# Redesigning a minibinder for adenylylsulfate kinase

Target, a Lactobacillus adenylylsulfate kinase: METKVLVVSGITASGKTSLITALKQICLESTVLSFDDYDIVQLSTTPNIKIPLKKAINQYDISELMLDFKQSYHQIPLILLDFPFGYYHQELRPYIDWVVYLNTPLDITFARQLIRDEQSSNAQEIINWAKTYLSQARPYFVDNQSYVAQSADLILDGTTSIAQEVAQVRKLIE

Starting 70-residue minibinder: MKKTKEERRKERFERMKEIIKEAKKNGEVSPNSPEGRPIFIFIKYVLAFLYAFGLFSPSQFLELLQLLQS

In silico complex, binder last:
Amino acid sequence: METKVLVVSGITASGKTSLITALKQICLESTVLSFDDYDIVQLSTTPNIKIPLKKAINQYDISELMLDFKQSYHQIPLILLDFPFGYYHQELRPYIDWVVYLNTPLDITFARQLIRDEQSSNAQEIINWAKTYLSQARPYFVDNQSYVAQSADLILDGTTSIAQEVAQVRKLIE
Amino acid sequence: MKKTKEERRKERFERMKEIIKEAKKNGEVSPNSPEGRPIFIFIKYVLAFLYAFGLFSPSQFLELLQLLQS
Repeated sequence: METKVLVVSGITASGKTSLITALKQICLESTVLSFDDYDIVQLSTTPNIKIPLKKAINQYDISELMLDFKQSYHQIPLILLDFPFGYYHQELRPYIDWVVYLNTPLDITFARQLIRDEQSSNAQEIINWAKTYLSQARPYFVDNQSYVAQSADLILDGTTSIAQEVAQVRKLIE
Repeated sequence: MKKTKEERRKERFERMKEIIKEAKKNGEVSPNSPEGRPIFIFIKYVLAFLYAFGLFSPSQFLELLQLLQS
């Protein structure tokens, strides 16, 4: 059986889960595999400090995800991957048919993260987090959006409705 | 039975703390030594990428980063 593989990429709080849920409801012969359902630790490899951050992607161990992926591959028409690296992980690259990147402005994702994850934090904790986000996290978010989106087959505006996003994805893969 | 996303985040957070504490205790991680700096840089990249993809909460990321850099 021929299996098609669609990757949905985007940073945390971009809306990936909502889009994938809607796609699965429409694509009845599909399965979803999500990167964050696996215990991924990359501490067994000492990085070369001269390696660009983008190439460090292959140091993430996705072997548990790959086991589940191969059990579905050739067994179902469509695999939906909630996967942050787009085309760029060498173990998955040979299997990927399309990458869709959900491009959500970082001010929106920042606010969504606060609402989702920091409901019990006091004002000083939120201020400290915002300072750390600006100095040490946001540059990686910018790099991820820039690097992963540049090879995507479709870049979605994450501020549009789920129905509009689904319609665009359907045009891509049908 | 599958674990929830929050349970996975908590387990991952606690495991990463243990890894960082042991590496620091054993002298394997240092921002300043030739032997420890590559491991320090690698762990920092892992933390930032895992946070960017939602595998840590903002509070968890901040705490891990402070632990790594302390």

The target site combined acidic patches (Asp36, Asp37, Asp39; Asp117, Glu118), nonpolar loop residues (Leu43, Pro47, Ile49) and helix-borne aromatics (Trp129, Tyr140, Phe141). The binder met it with three helices and a loop. Below, residues belong to the binder unless marked as the target's.

All structures and effects were computed, with nothing measured in a laboratory. Each variant was compared with its parent sequence, the best design up to that point.

## Variant 1

Once isoleucine 19 to valine and phenylalanine 42 to glutamate were introduced, the predicted interaction weakened. Ile19 had rested on target Leu43, and Phe42 on target Pro47. The variant could not be placed reliably, so lost nonpolar packing was only a possible cause. The parent sequence stayed.

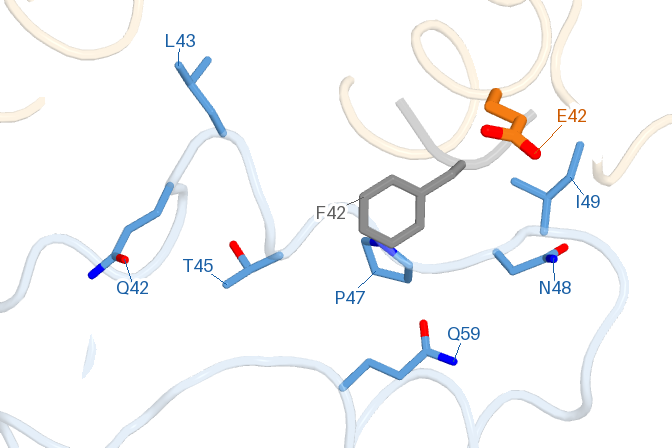
Phenylalanine 42 (gray) to glutamate (orange), with target residues including Leu43, Pro47 and Ile49 in blue. Dashes in these pictures mark polar contacts in a single prediction; the description keeps to bonds found in a majority of the models.

## Variant 2

Under lysine 5 to methionine, arginine 8 to histidine and tyrosine 51 to threonine, the modelled interaction was essentially unaffected. Met5 lost a salt bridge to target Asp36, while His8 preserved a hydrogen bond to the backbone of target Asp37. Thr51 gave up hydrogen bonds to target Gln113 and Trp129, suggesting that these were dispensable or offset by new packing elsewhere. Nothing was carried forward.

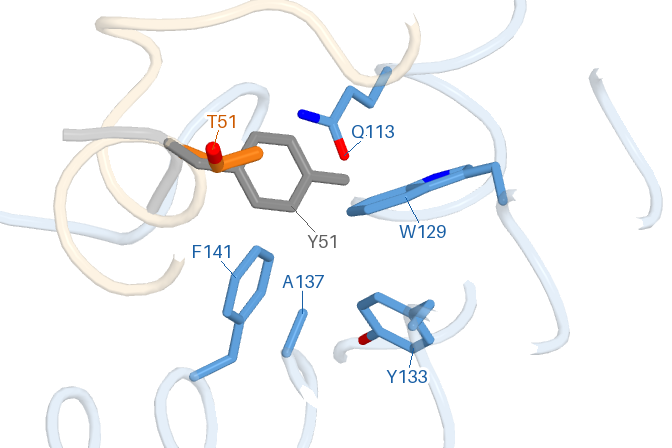
Tyrosine 51 to threonine, beside target Gln113, Trp129 and Phe141.

## Variant 3

Following tyrosine 45 to glutamate and alanine 48 to leucine, the complex was predicted to be more stable. In helix 2, Glu45 surrendered most of the tyrosine's packing, but Leu48 reached target Ala137 as well as Tyr140. The larger nonpolar side chain may have filled this surface better, although neither substitution was tested alone. Both were kept.

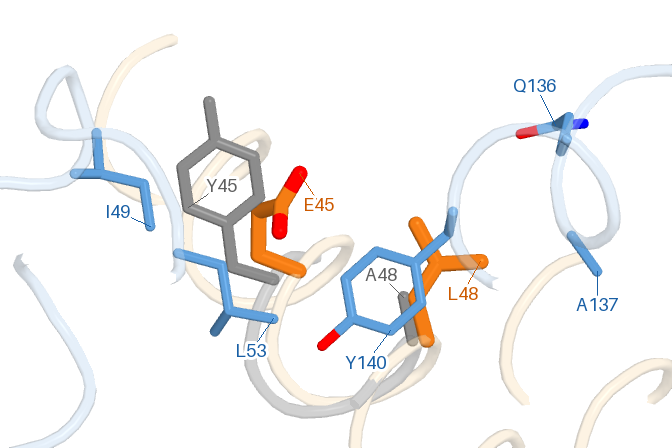
Alanine 48 to leucine and tyrosine 45 to glutamate, near target Leu53, Ala137 and Tyr140.

## Variant 4

With lysine 5 to arginine, arginine 8 to lysine and leucine 62 to valine, predicted binding improved. In helix 1, Lys8 replaced a hydrogen bond to target Asp37 with a salt bridge, perhaps compensating for the bridge to target Asp36 lost at position 5. The shorter Val62 still lay against target Trp129 and Thr132. All three entered the parent sequence.

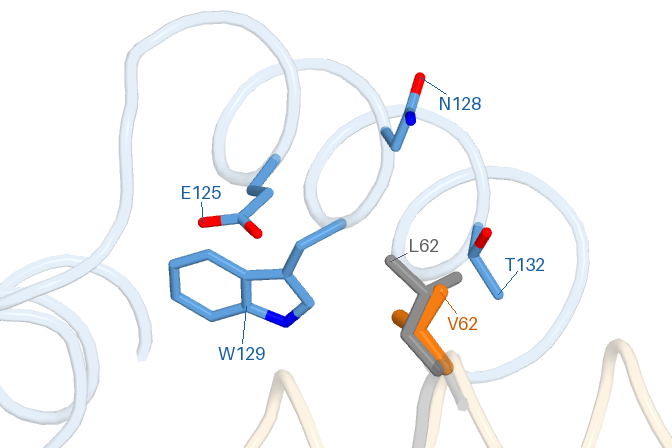
Leucine 62 to valine, near target Asn128, Trp129 and Thr132.

## Variant 5

With glutamate 45 to methionine, serine 57 to asparagine and phenylalanine 61 to asparagine in place, the binder was expected to bind far worse. None of the new residues held a lasting contact. Glu45 and Ser57 had only grazed the target, whereas Phe61 had covered target Thr132 and Ala137, making loss of its ring a plausible cause. The variant was discarded.

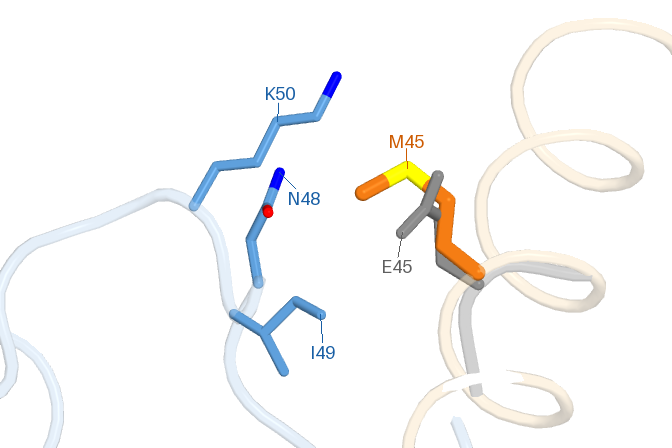
Glutamate 45 to methionine near target Asn48, Ile49 and Lys50, with the old binder superimposed on the new pose.

## Variant 6

Once arginine 5 to threonine, alanine 52 to valine and glycine 54 to asparagine were made, the computed interaction was undermined. Thr5 had no stable partner, but Val52 added packing against target Ile11 and Asn144, and Asn54 hydrogen-bonded to target Thr12 and Arg116. Meanwhile, Phe49 left target Phe35, Ile40 and Pro84, so the added bulk may have shifted helix 2. None was retained.

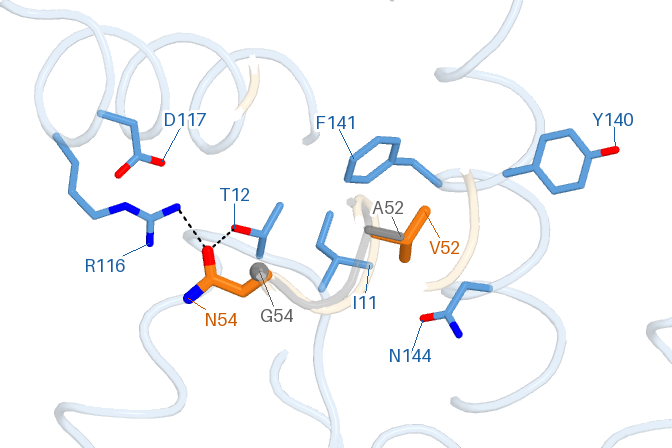
Alanine 52 to valine and glycine 54 to asparagine, near target Ile11, Thr12 and Arg116.

## Variant 7

Once arginine 9 to glutamine, methionine 16 to glycine, phenylalanine 42 to glutamate and phenylalanine 61 to proline were introduced, the predicted interaction weakened sharply. No dependable structure emerged. Arg9 had paired with target Asp117, and both phenylalanines had supplied packing; glycine and proline may also have destabilized their helices. The parent sequence stood.

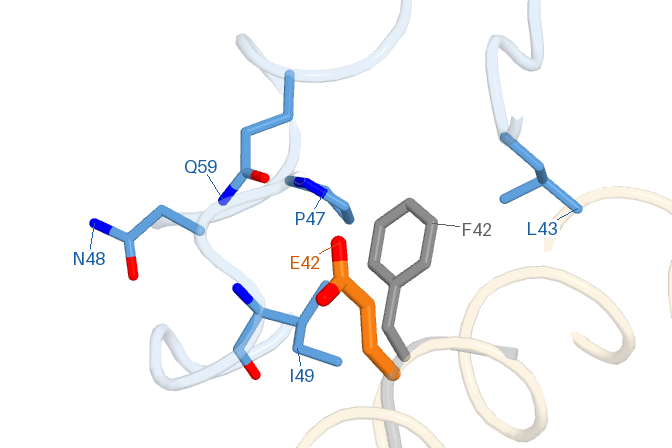
Phenylalanine 42 to glutamate, overlaid on the earlier pose near target Leu43, Pro47 and Ile49.

## Variant 8

Under proline 58 to isoleucine and phenylalanine 61 to methionine, the modelled interaction was disfavoured. Ile58 exchanged target Asp117 for Phe110 and Tyr133, while Met61 lost target Ala137. Rigid rings may have seated helix 3 better than their replacements did. Both substitutions were dropped.

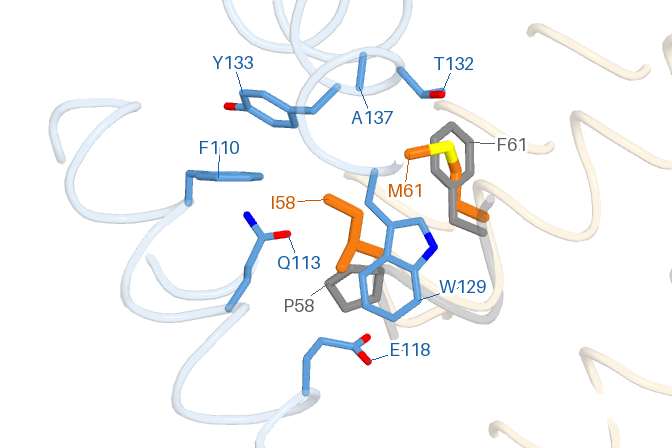
Proline 58 to isoleucine and phenylalanine 61 to methionine, near target Phe110, Trp129 and Thr132.

## Variant 9

Following isoleucine 39 to methionine, tyrosine 51 to valine, phenylalanine 53 to asparagine and leucine 65 to phenylalanine, the predicted complex was more stable. Met39 stayed on target Ile49. Val51 lacked the tyrosine's hydroxyl but bonded to target Gln113 through its backbone and nestled against target Trp129 and Phe141. Phe65 spanned target Thr132 as well as Gln136.

Asn53 gave up broad packing, including that on target Phe35 and Pro84, so the contacts did not fully explain the gain. All four were carried forward.

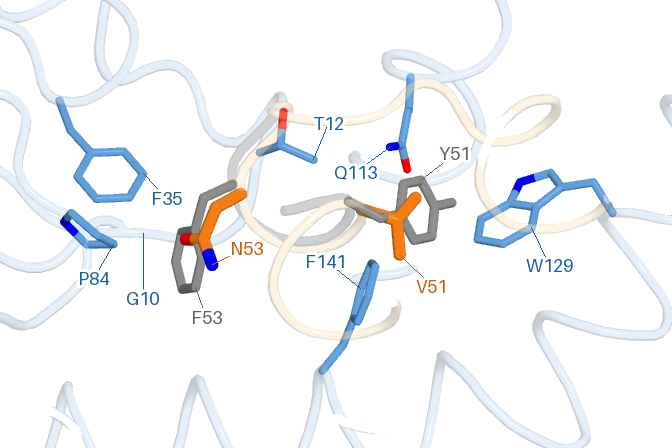
Tyrosine 51 to valine and phenylalanine 53 to asparagine, near target Pro84, Gln113 and Trp129.

## Variant 10

With lysine 8 to methionine, methionine 39 to leucine, leucine 50 to glycine and serine 59 to alanine, predicted binding held about steady. Met8 lost the salt bridge to target Asp37, but Arg5 took it up, possibly compensating. Leu39 still met target Ile49, Leu50 had made little contact, and Ala59 retained the backbone hydrogen bond to target Glu118. The parent sequence was unchanged.

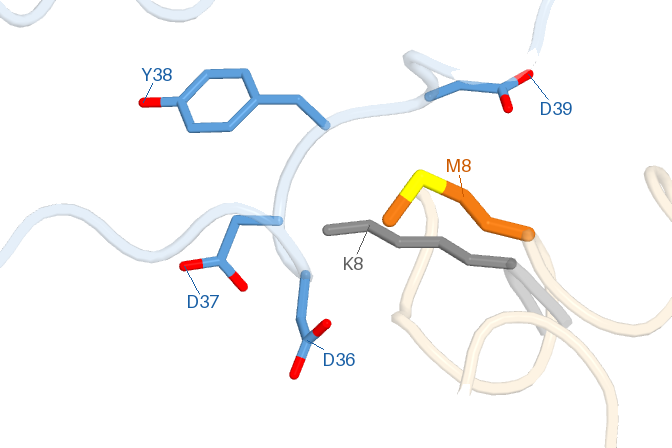
Lysine 8 to methionine, beside target Asp37 and Tyr38.

## Variant 11

With isoleucine 41 to leucine and phenylalanine 42 to lysine in place, the binder was expected to bind about equally well. Position 41 had no consistent target partner either way. Lys42 lost target Pro47 and Leu53 but kept Ile49, perhaps through the hydrocarbon portion of its long side chain. Neither was adopted.

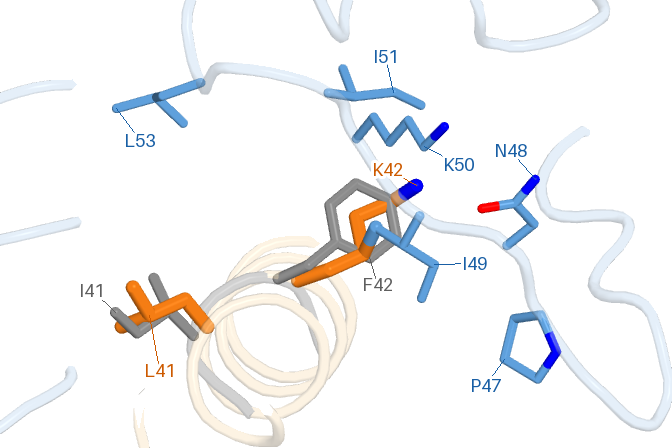
Phenylalanine 42 to lysine and isoleucine 41 to leucine, with target Pro47, Ile49 and Leu53.

## Variant 12

Once arginine 5 to serine, arginine 12 to glycine, leucine 48 to glutamine and valine 62 to isoleucine were made, the computed interaction was severely undermined. The variant's placement was uncertain. Arg5 had bridged target Asp36 and Asp117, and Leu48 had lain across target Gln136, Ala137 and Tyr140, so both charge pairing and packing may have suffered. It was set aside.

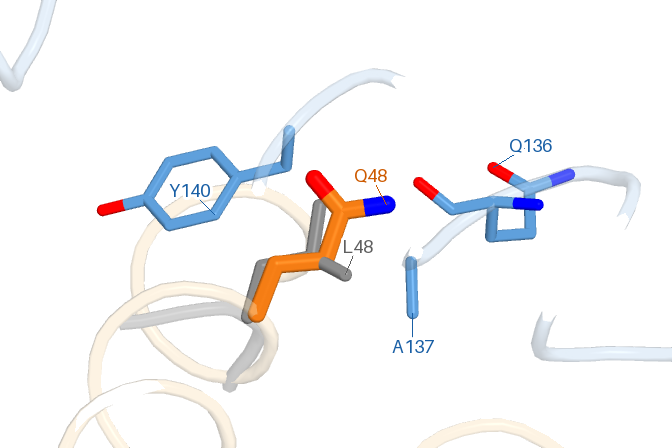
Leucine 48 to glutamine, overlaid on the earlier pose near target Gln136, Ala137 and Tyr140.

## Variant 13

Once arginine 15 to threonine, proline 38 to tyrosine, leucine 55 to arginine and phenylalanine 61 to glutamine were introduced, the predicted interaction weakened greatly. Arg15 had paired with target Asp39, Leu55 had leaned on target Phe35 and Asp36, and Phe61 on target Trp129 and Thr132. Any of these might have mattered, but no trustworthy structure showed which. Nothing was kept.

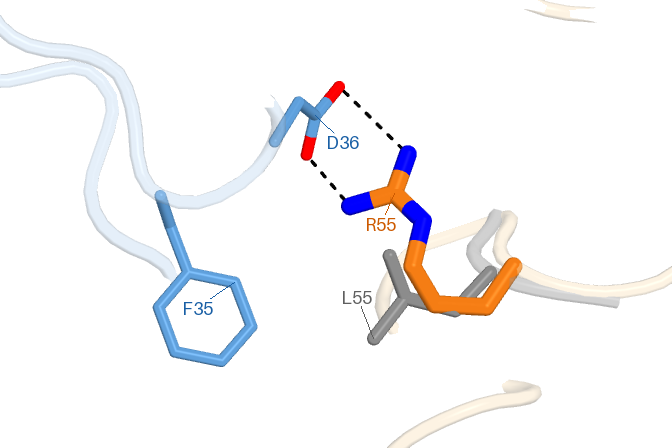
Leucine 55 to arginine, with target Phe35 and Asp36.

## Variant 14

Under phenylalanine 42 to leucine, leucine 55 to asparagine and serine 57 to alanine, the modelled interaction was disfavoured. Leu42 lost even the contact with target Ile49 that lysine had preserved, suggesting that reach mattered. In the loop, Asn55 lost target Phe35, and Ala57 only brushed target Asp117 and Glu118. The parent sequence remained.

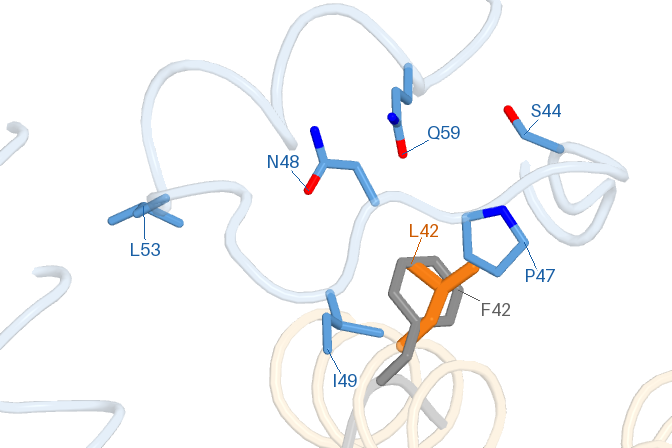
Phenylalanine 42 to leucine, with target Pro47, Ile49 and Leu53.

## Variant 15

Following glutamate 45 to phenylalanine, leucine 48 to tryptophan, valine 51 to tyrosine and glycine 54 to alanine, the complex was predicted to be far less stable. Leu48 and Val51 had fitted against the target's aromatics. Since earlier designs accommodated Tyr51, the combined bulk may have crowded this face, though the new geometry was too uncertain to tell. The variant was rejected.

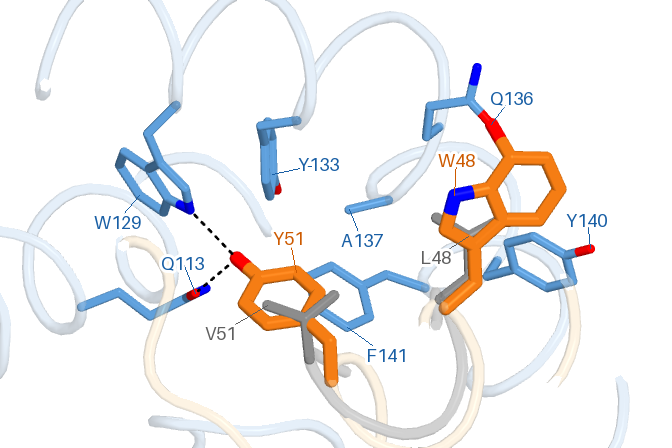
Valine 51 to tyrosine and leucine 48 to tryptophan, with target Trp129, Tyr140 and Phe141.

## The resulting design

Variant 9, which inherited the substitutions of variants 3 and 4, was the best overall and was predicted to bind far better than the starting design.

Its sequence: MKKTREEKRKERFERMKEIIKEAKKNGEVSPNSPEGRPMFIFIKEVLLFLVANGLFSPSQFVELFQLLQS

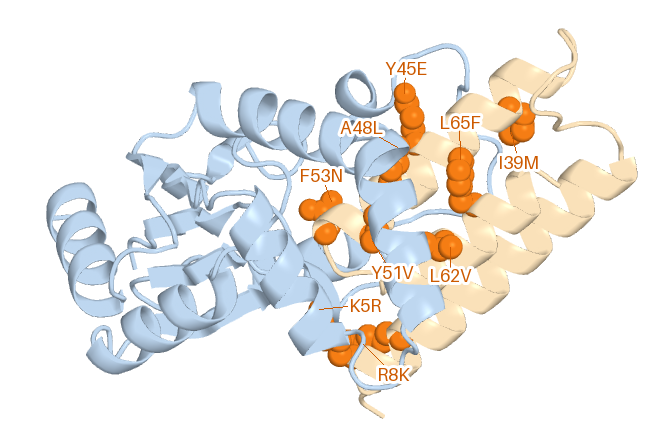
The final complex, with the target pale blue, the binder pale orange and substituted side chains as orange spheres.

## What the predictions favoured

Because substitutions always came in groups, preferences at single positions remained inferences. The predictions favoured positive side chains at binder positions 5, 8, 9 and 15, facing the target's aspartates, although individual salt bridges could be spared.

They also favoured nonpolar side chains of suitable size: Leu48, Val51 and Ala52 against the target's aromatics, Leu55 on target Phe35, and a long phenylalanine, or a tolerated lysine, at position 42. Phe49, never varied, sat against target Phe35, Tyr60 and Phe85, while Pro58, Phe61, Val62 and Phe65 seated helix 3 around target Trp129 and Thr132.

The choices to avoid were those accompanying weaker predicted binding: glutamate or leucine at 42, glutamine or tryptophan at 48, larger residues in place of Gly54, polar or charged residues at 55, and every tested replacement of Phe61.